User: The target is endoribonuclease L-PSP from Pseudomonadota, and the binder is a nanobody.

Target sequence: MTIDRHPDGLIGKCSAAVHGGLAYIVANAPEPGEGILDQTSGCLAELDRLLRSVGSDRTRVLQVTVYLSDIADKPRMDSIWMPWIGAEENWPQRACVGADLDPGYLIEIVATAVVGSD

Starting nanobody: QVQLQESGGGLVQAGGSLRLSCAASGTISTNVYDGWYRQAPGKQREWVAGILDDGFTTYADFVKGRFTISRDNAKNTVFLQMNSLKPEDTAVYYCNRYDDGVNGDNPPWGKGTQVTVSS

In silico complex, binder last:
């Protein structure tokens, strides 16, 4: 089995890697300096784009780690997350933790998803 | 520890209205996201609407325009006004809360309040 790598123009990393029916994805907010609601919306839109690019979608996400530059932003992040994830049948395993991020970035999402047919 | 209790459900005809209440016991909290969820028989729970402590609201597409979430911070209570009810809105309705905890743990689910919409 080979590893399918989606380079996306990045140096020293790729935006998504696929192996064994699983996709490993990092989604960043596209616009540093925006508030947490806008950055979360942008980050989830980027995650949607990356999921589709590997043949997956938000209903097939297994695991998510949400990194917040300020953990106090979690309820506001969740106000955008809940409409996006929707029904409990699609709720992934999730951790949400505080971490230093590059200046201006408030959120980063690391996800694992199922790709292809069940 | 916060405890949440739902009330206000009942039997209504299609097109009717109900107002659900979610009373939170304990200290009045800030920096929270409160939500309404529902579970129809044989289905998984689904998110319906949410409200931040500052009043920002979000709605699921299937209820947008028909339901309104609101809060009374002085009473530590969240409401769901449900208008133009349809038989597919029949479910047990639950409320719950996210706060700024690191693990993201929510309080235990309550018993919910039954909403039944007859055709």
């Amino acid at each position: 089995m080979t590893i399918d790598r989606h380079p996306d123009g990045l140096i020293g990393k790729c935006s998504a890697a696929v192996h064994g029916g699983l996709a490993y994805i990092v989604a960043n907010a596209p616009e540093p300096g925006e508030g947490i609601l806008d950055q979360t919306s942008g980050c989830l839109a980027e995650l949607d784009r990356l999921l589709r690019s590997v043949g997956s979608d938000r209903t097939r996400v297994l695991q998510v780690t949400v990194y917040l530059s300020d953990i106090a932003d979690k309820p506001r992040m969740d106000s955008i997350w809940m409409p996006w994830i929707g029904a409990e049948e699609n709720w992934p395993q999730r951790a949400c933790v505080g971490a230093d991020l590059d200046p201006g970035y408030l959120i980063e999402i690391v996800a694992t998803a199922v790709v292809g047919s069940d | 520890q916060v405890q949440l209790q739902e009330s206000g459900g009942g039997l209504v005809q299609a097109g009717g209205s109900l107002r659900l209440s979610c009373a939170a016991s304990g200290t009045i909290s800030t920096n929270v996201y409160d939500g309404w969820y529902r579970q129809a028989p044989g289905k998984q729970r689904e998110w319906v609407a949410g409200i931040l402590d500052d009043g920002f609201t979000t709605y699921a597409d299937f209820v947008k325009g028909r339901f309104t979430i609101s809060r009374d911070n002085a009473k530590n209570t969240v409401f769901l006004q449900m208008n133009s009810l349809k038989p597919e809105d029949t479910a047990v309705y639950y409320c719950n809360r996210y706060d700024d905890g690191v693990n993201g743990d929510n309080p235990p689910w309550g018993k919910g309040t039954q909403v039944t919409v007859s055709s």

Where does the nanobody sit?

Reply: It covers a helical stretch of the target, where nonpolar Ile71, Pro75, Met82 and Pro83 alternate with Lys74, Arg76, Asp78 and Ser79. Its three CDR loops meet this surface, while its framework extends to the target's Glu88 and Trp91. Numbering is sequential along each chain and follows no antibody scheme. All structures here are predictions, and every effect on binding is computed from them rather than measured.

User: What does the binder substitution Leu52→Phe do in CDR2?

Reply: The modelled interaction gets much weaker. Leu52 nestles against the target's Pro75, Arg76 and Ser79, whereas the variant has no reliable predicted placement. A rigid ring may be too bulky there. The starting design remains the template, meaning the best design so far, on which each trial builds.

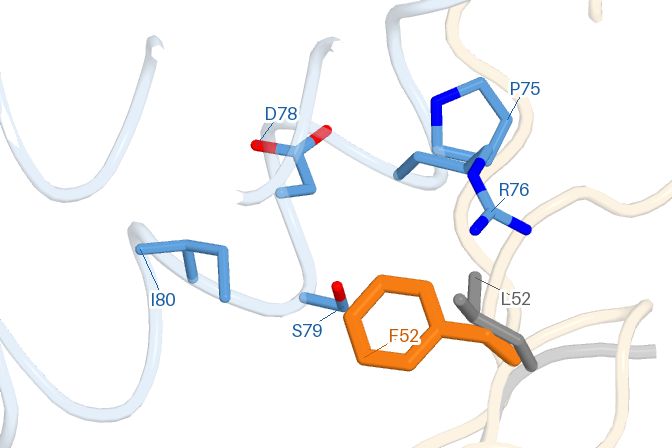
Leu52→Phe, laid onto the earlier pose, with the old side chain gray, the new one orange and target residues, including Pro75, Arg76 and Ser79, blue. Each close-up shows one of several predicted models, with close polar atoms joined by dashes; the text goes by what most predictions agree on, which may be fewer bonds.

User: What about Tyr33→Met in CDR1 with Val102→Asn in CDR3?

Reply: This pair greatly weakens the predicted interaction and is dropped. Tyr33 spans the target's Pro75, Asp78, Ser79 and Met82, but methionine keeps only Asp78 and Ser79. Polar Asn102 also gives up valine's contact with target Ile71. Lost nonpolar contact is a plausible cause, though the two effects cannot be separated.

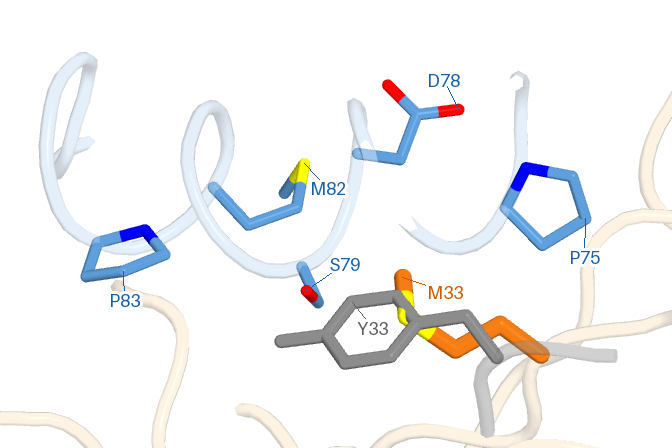
Tyr33→Met beside the target's Pro75, Asp78, Ser79 and Met82.

User: And Gly104→Lys in CDR3?

Reply: The modelled interaction is essentially unchanged, so the template stays. Glycine only grazes the target's Lys74, and the new lysine finds no lasting partner, suggesting a peripheral position.

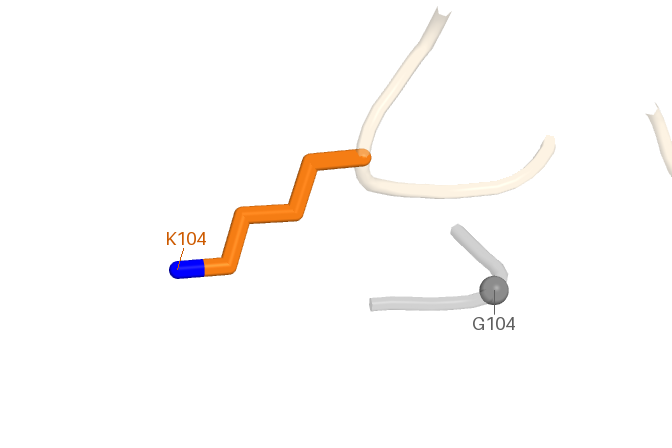
Gly104→Lys, with the old binder laid onto the new pose and no target residue close enough to draw.

User: How does Leu52→Trp fare?

Reply: The predicted interaction becomes far weaker, and leucine stays. Its fit against the target's Pro75, Arg76 and Ser79 gives way to a complex that cannot be placed with confidence. As with phenylalanine, the space seems unsuited to an aromatic ring.

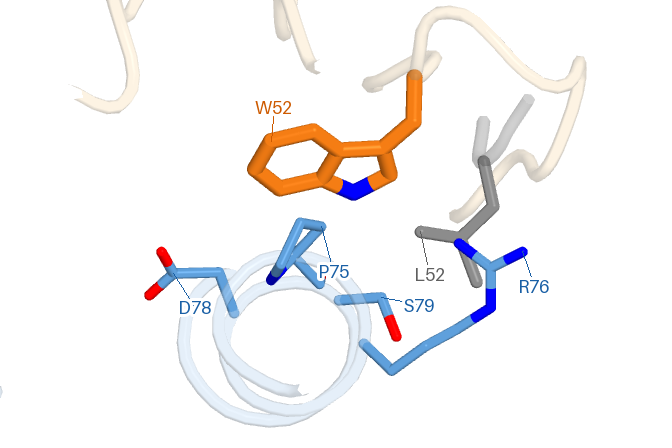
Leu52→Trp near the target's Pro75, Arg76 and Ser79.

User: What happens with Asn31→Arg in CDR1 and Val102→Ala?

Reply: The modelled interaction weakens sharply, so neither is kept. Asn31 hydrogen-bonds to the backbone of target Ala72 and rests on Pro75, while the longer arginine only skims that area. Ala102 falls short of target Ile71, and binder Asp100 loses target Pro75. Either substitution could be responsible.

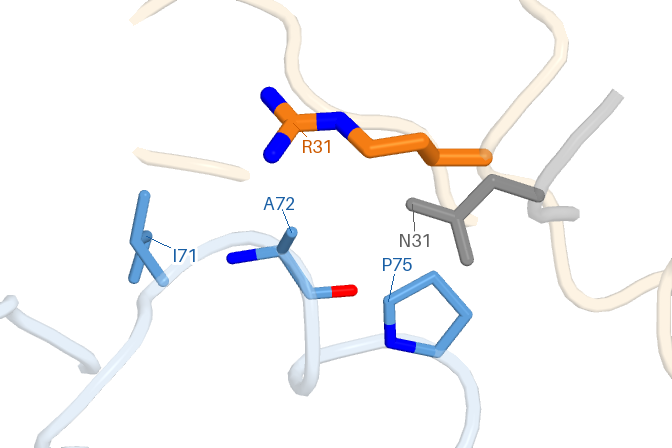
Asn31→Arg beside the target's Ile71, Ala72 and Pro75.

User: What about Tyr98→Glu with Gly101→Asn, both in CDR3?

Reply: The modelled interaction gets stronger, and this variant becomes the template. Tyr98 lies against the target's Asp78 and Met82. Glutamate gives up Met82 but forms a salt bridge with target Lys74, although it remains beside the like-charged Asp78. Binder residue 101 only brushes Lys74 before and after, and binder Val102 gains contact with target Cys96. The salt bridge or a slimmer side chain at 98 may help, but this trial isolates neither substitution.

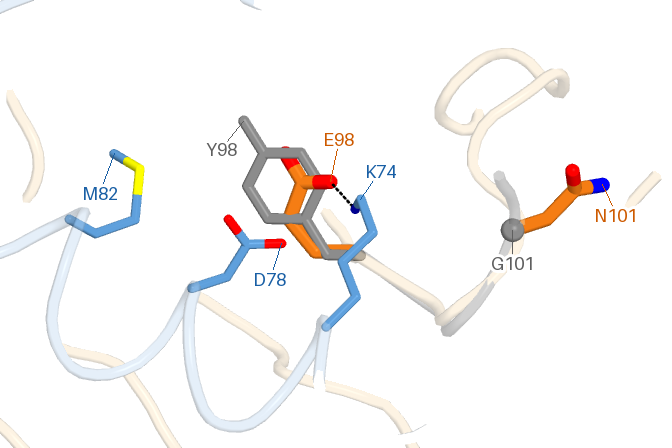
Tyr98→Glu and Gly101→Asn with the target's Lys74, Asp78 and Met82.

User: And Asp53→Met with Phe56→Tyr in CDR2?

Reply: The predicted interaction holds about level, and the template is retained. Methionine loses Asp53's salt bridge to target Arg76, while tyrosine preserves the ring's contacts with target Leu37 and Ser79. That bridge appears dispensable, perhaps because binder Asp54 also pairs with Arg76.

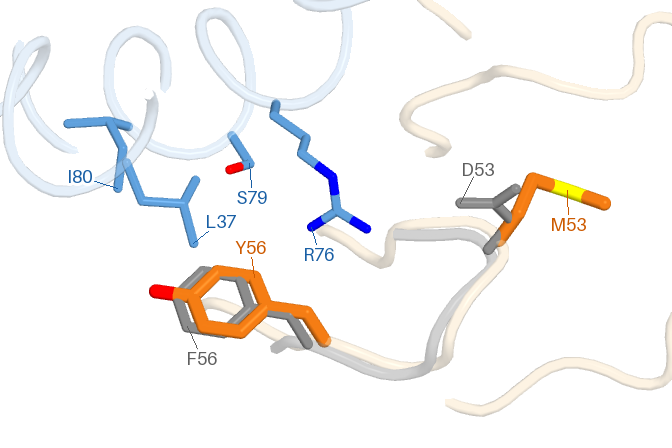
Phe56→Tyr and Asp53→Met near the target's Leu37, Arg76 and Ser79.

User: What do Leu52→Lys and Thr58→Arg do in that loop?

Reply: They make the modelled interaction much weaker and are discarded. In the template, Leu52 meets the target's Pro75, Arg76 and Ser79, and Thr58 meets its Pro83. The variant has no dependable pose. Two long, positive side chains near target Arg76 could cause repulsion or crowding.

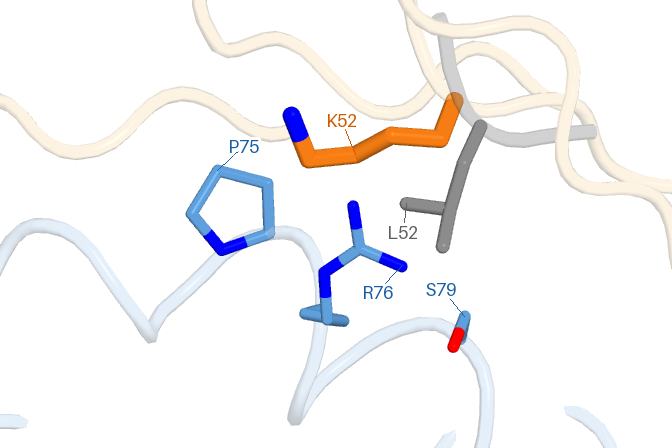
Leu52→Lys beside the target's Pro75, Arg76 and Ser79.

User: How about Tyr33→Glu?

Reply: The predicted interaction is far weaker, so tyrosine stays. Its ring covers the target helix from Pro75 to Met82, and with glutamate no convincing arrangement emerges. The substitution removes a broad surface and probably puts negative charge near target Asp78.

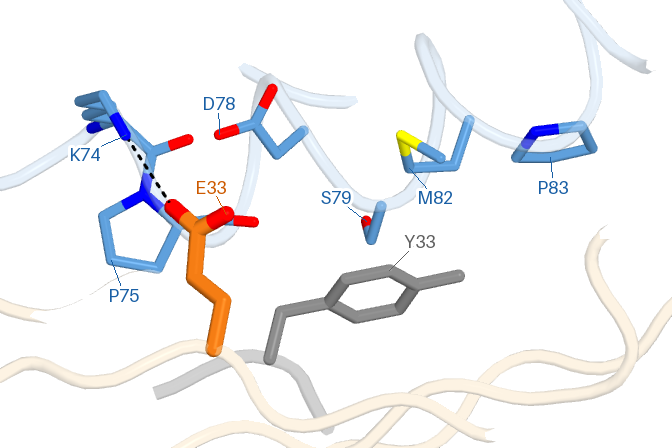
Tyr33→Glu with target residues including Pro75, Asp78 and Met82.

User: What follows from Val32→Ile in CDR1 with Asp53→Tyr?

Reply: Little changes in the strength of the modelled interaction, and neither is adopted. Both side chains at binder position 32 merely graze target Pro75. Tyr53 loses the salt bridge to target Arg76, again suggesting that Asp53 is optional.

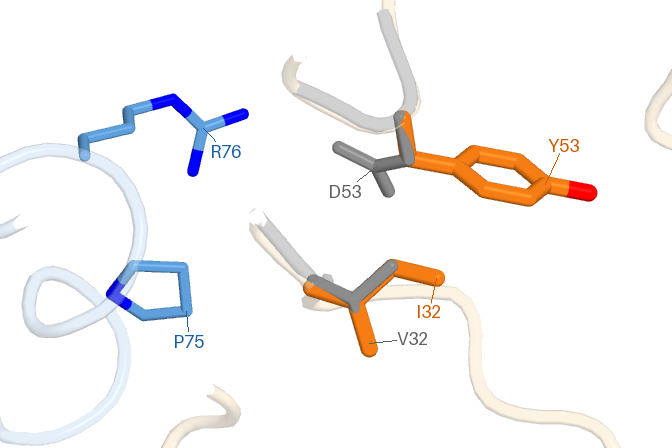
Val32→Ile and Asp53→Tyr near the target's Pro75 and Arg76.

User: And Tyr33→Ser?

Reply: The modelled interaction gets much weaker, leaving the template in place. Tyrosine's contacts with the target's Pro75, Asp78, Ser79 and Met82 give way to an uncertain placement. Serine offers a hydroxyl and adds no charge, so the missing ring is the likely problem.

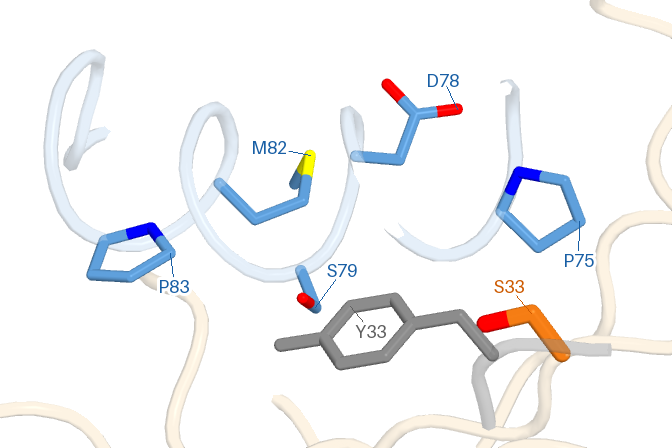
Tyr33→Ser beside the target's Pro75, Asp78, Ser79 and Met82.

User: What about Asn31→Gly with Phe56→Gly?

Reply: The predicted interaction weakens, and the pair is dropped. Neither glycine holds a steady contact. Asn31's hydrogen bonds to target Ala72 and Arg76 disappear, as does Phe56's contact with target Leu37 and Ser79. Binder Asp54 also loses its salt bridge. Binder Val32, Glu98 and Val102 settle against target Pro75, which may partly compensate.

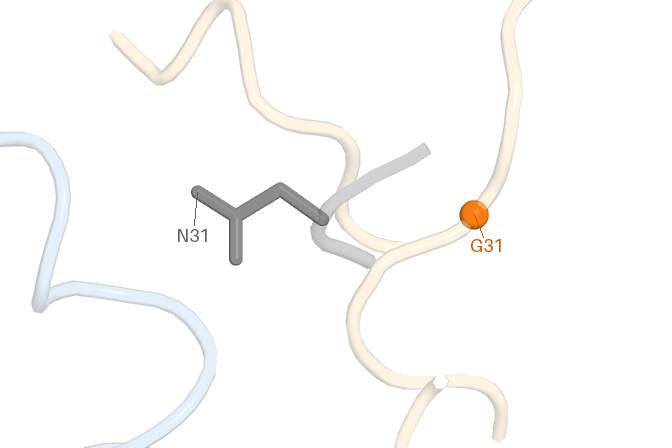
Asn31→Gly, with the old binder laid onto the new pose and no target residue near enough to show.

User: How do Val32→Leu and Phe56→Met fare?

Reply: Together they weaken the modelled interaction greatly, so the template stands. Leu32 sits more closely against target Pro75, but binder Asn31 loses that contact and both hydrogen bonds. Met56 keeps target Leu37 and loses Ser79. Leucine may displace its neighbour, though losing the ring at 56 could also matter.

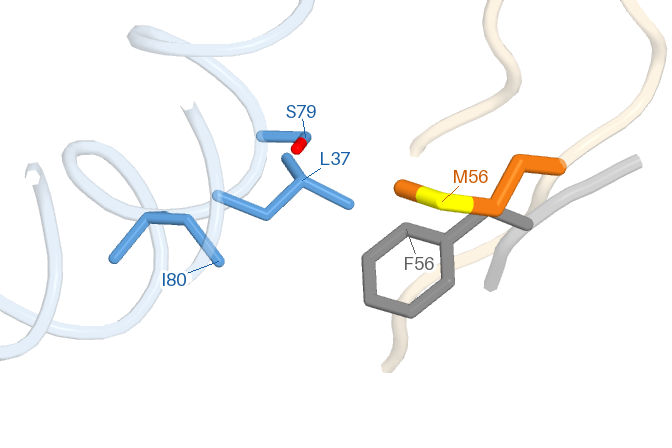
Phe56→Met near the target's Leu37, Ser79 and Ile80.

User: And Thr58→Leu with Val102→Thr?

Reply: A much weaker predicted interaction results, and neither carries forward. Thr58 rests on target Pro83, whereas leucine makes only glancing contacts. Thr102 loses valine's hold on the target's Ile71, Lys74 and Cys96, and the binder's Asp54 salt bridge and Asp99 backbone hydrogen bond also go. Threonine resembles valine in shape, so its polarity may suit this patch poorly, but the effect of Leu58 is mixed in.

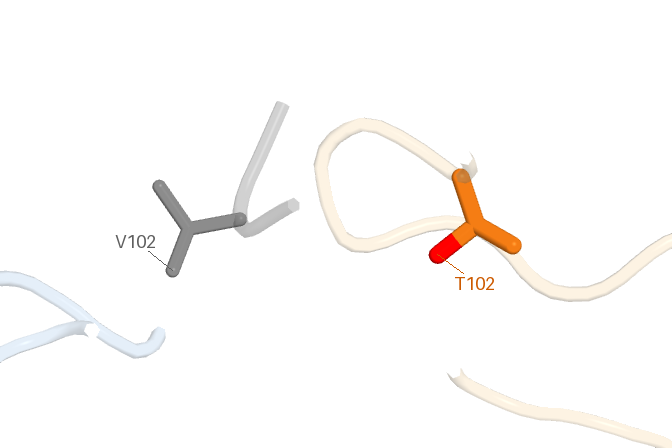
Val102→Thr, with the old binder laid onto the new pose and no target residue within drawing range.

User: What does Asp100→Phe do in CDR3?

Reply: The modelled interaction becomes far weaker, so aspartate stays. Asp100 touches target Pro75, and phenylalanine also reaches Ile71 and Ala72. However, binder Val102 loses target Ile71 and Cys96, and binder Asp99 loses its backbone hydrogen bond to target Lys74. The ring seems to gain its contacts at the expense of the surrounding loop.

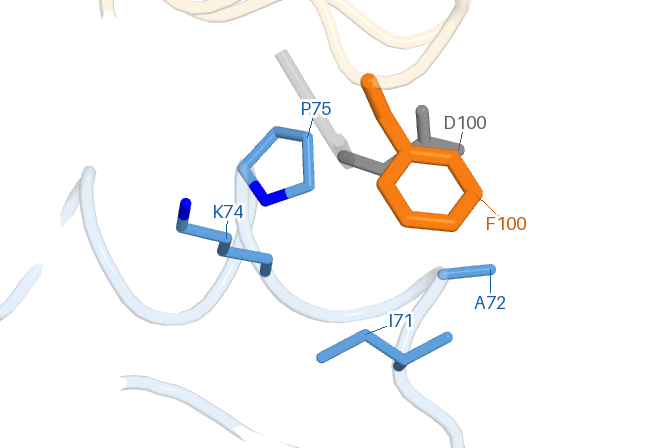
Asp100→Phe beside the target's Ile71, Ala72, Lys74 and Pro75.

User: What about Glu98→Met?

Reply: The modelled interaction strengthens, making this the new template. Methionine gives up the salt bridge to target Lys74, but it touches target Asp78 without charge repulsion and restores contact with target Met82. A flexible, neutral side chain apparently suits this spot better than an acid caught between opposite charges.

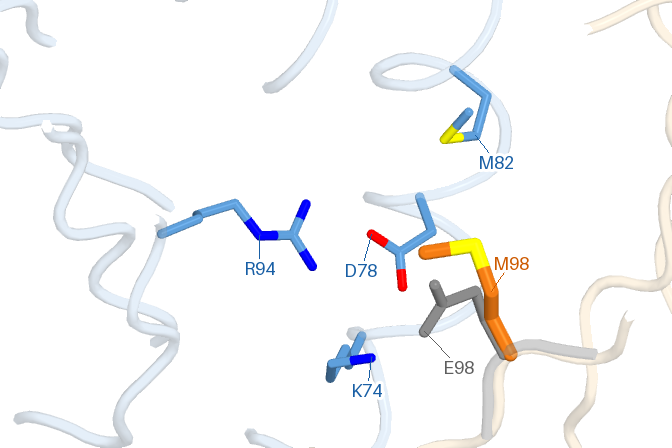
Glu98→Met with the target's Lys74, Asp78, Met82 and Arg94.

User: And Asn31→Gly alone?

Reply: It leaves the predicted interaction much weaker, and asparagine is kept. Glycine loses the hydrogen bonds to target Ala72 and Arg76 and scarcely reaches Pro75. Binder Asp53, Asp99 and Asp100 lose contacts too, suggesting that Asn31 helps seat the other loops. The contacts do not clearly explain why the earlier double glycine trial, on a different template, costs less.

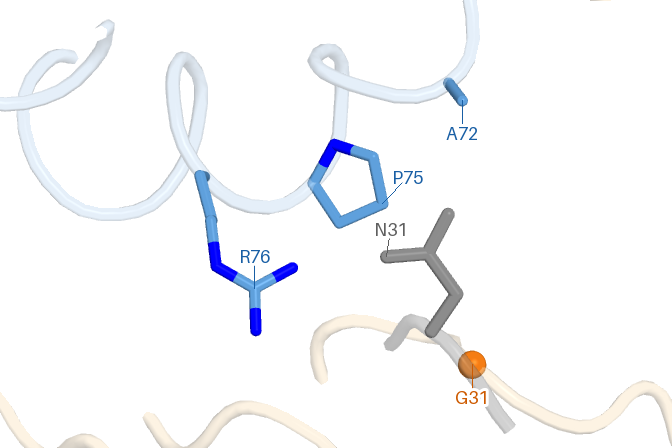
Asn31→Gly near the target's Ala72, Pro75 and Arg76.

User: What happens with Leu52→Asn and Val102→Arg?

Reply: The modelled interaction gets weaker, so the template is unchanged. Asn52 loses target Pro75 and only brushes Arg76 and Ser79. Arg102 loses target Lys74 and Cys96 and just grazes Ile71. Both substitutions replace a compact nonpolar group with a polar one, which probably loosens the fit, though their shares are unknown.

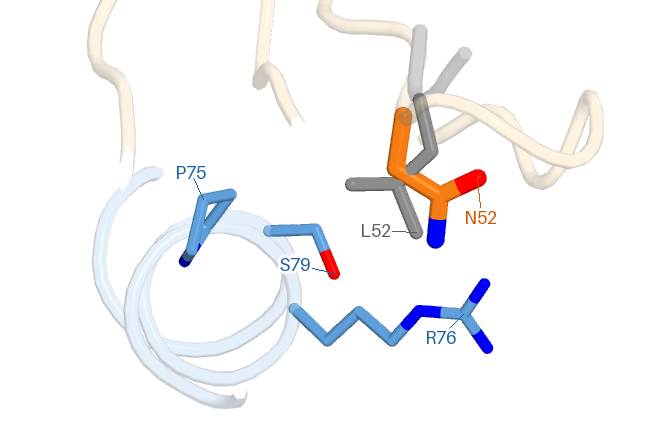
Leu52→Asn beside the target's Pro75, Arg76 and Ser79.

User: Which design is best overall?

Reply: It is the template carrying Tyr98→Met and Gly101→Asn relative to the start, and its predicted interaction is far stronger than the starting nanobody's.

Final sequence: QVQLQESGGGLVQAGGSLRLSCAASGTISTNVYDGWYRQAPGKQREWVAGILDDGFTTYADFVKGRFTISRDNAKNTVFLQMNSLKPEDTAVYYCNRMDDNVNGDNPPWGKGTQVTVSS

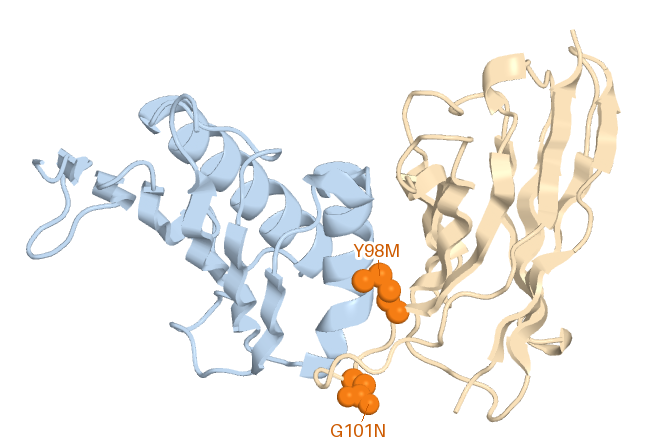
The whole final complex, with the target pale blue, the binder pale orange and side chains that differ from the start as orange spheres.

User: What does this target want from a binder?

Reply: The predictions favor closely fitted, mostly uncharged side chains along the target helix. On the binder, that means a broad aromatic ring at Tyr33, an aliphatic Leu52, a short hydrogen-bonding Asn31 and a flexible, nonpolar Met98 beside target Asp78 and Met82. Valine at binder position 102 and an aromatic ring at 56 also appear favored, although that evidence comes from paired substitutions. Asn101 is never tested alone.

Binder Asp54 pairs with target Arg76, and the framework's Tyr37, Arg45, Trp47 and Trp109 meet the target between Met82 and Trp91, but no trial varies them. Binder positions 53 and 104 look tolerant.

The predictions disfavor aromatic or polar replacements for Leu52, removing the Tyr33 ring or the Asn31 side chain, and adding a ring at 100, where new contacts come with the loss of neighbouring ones.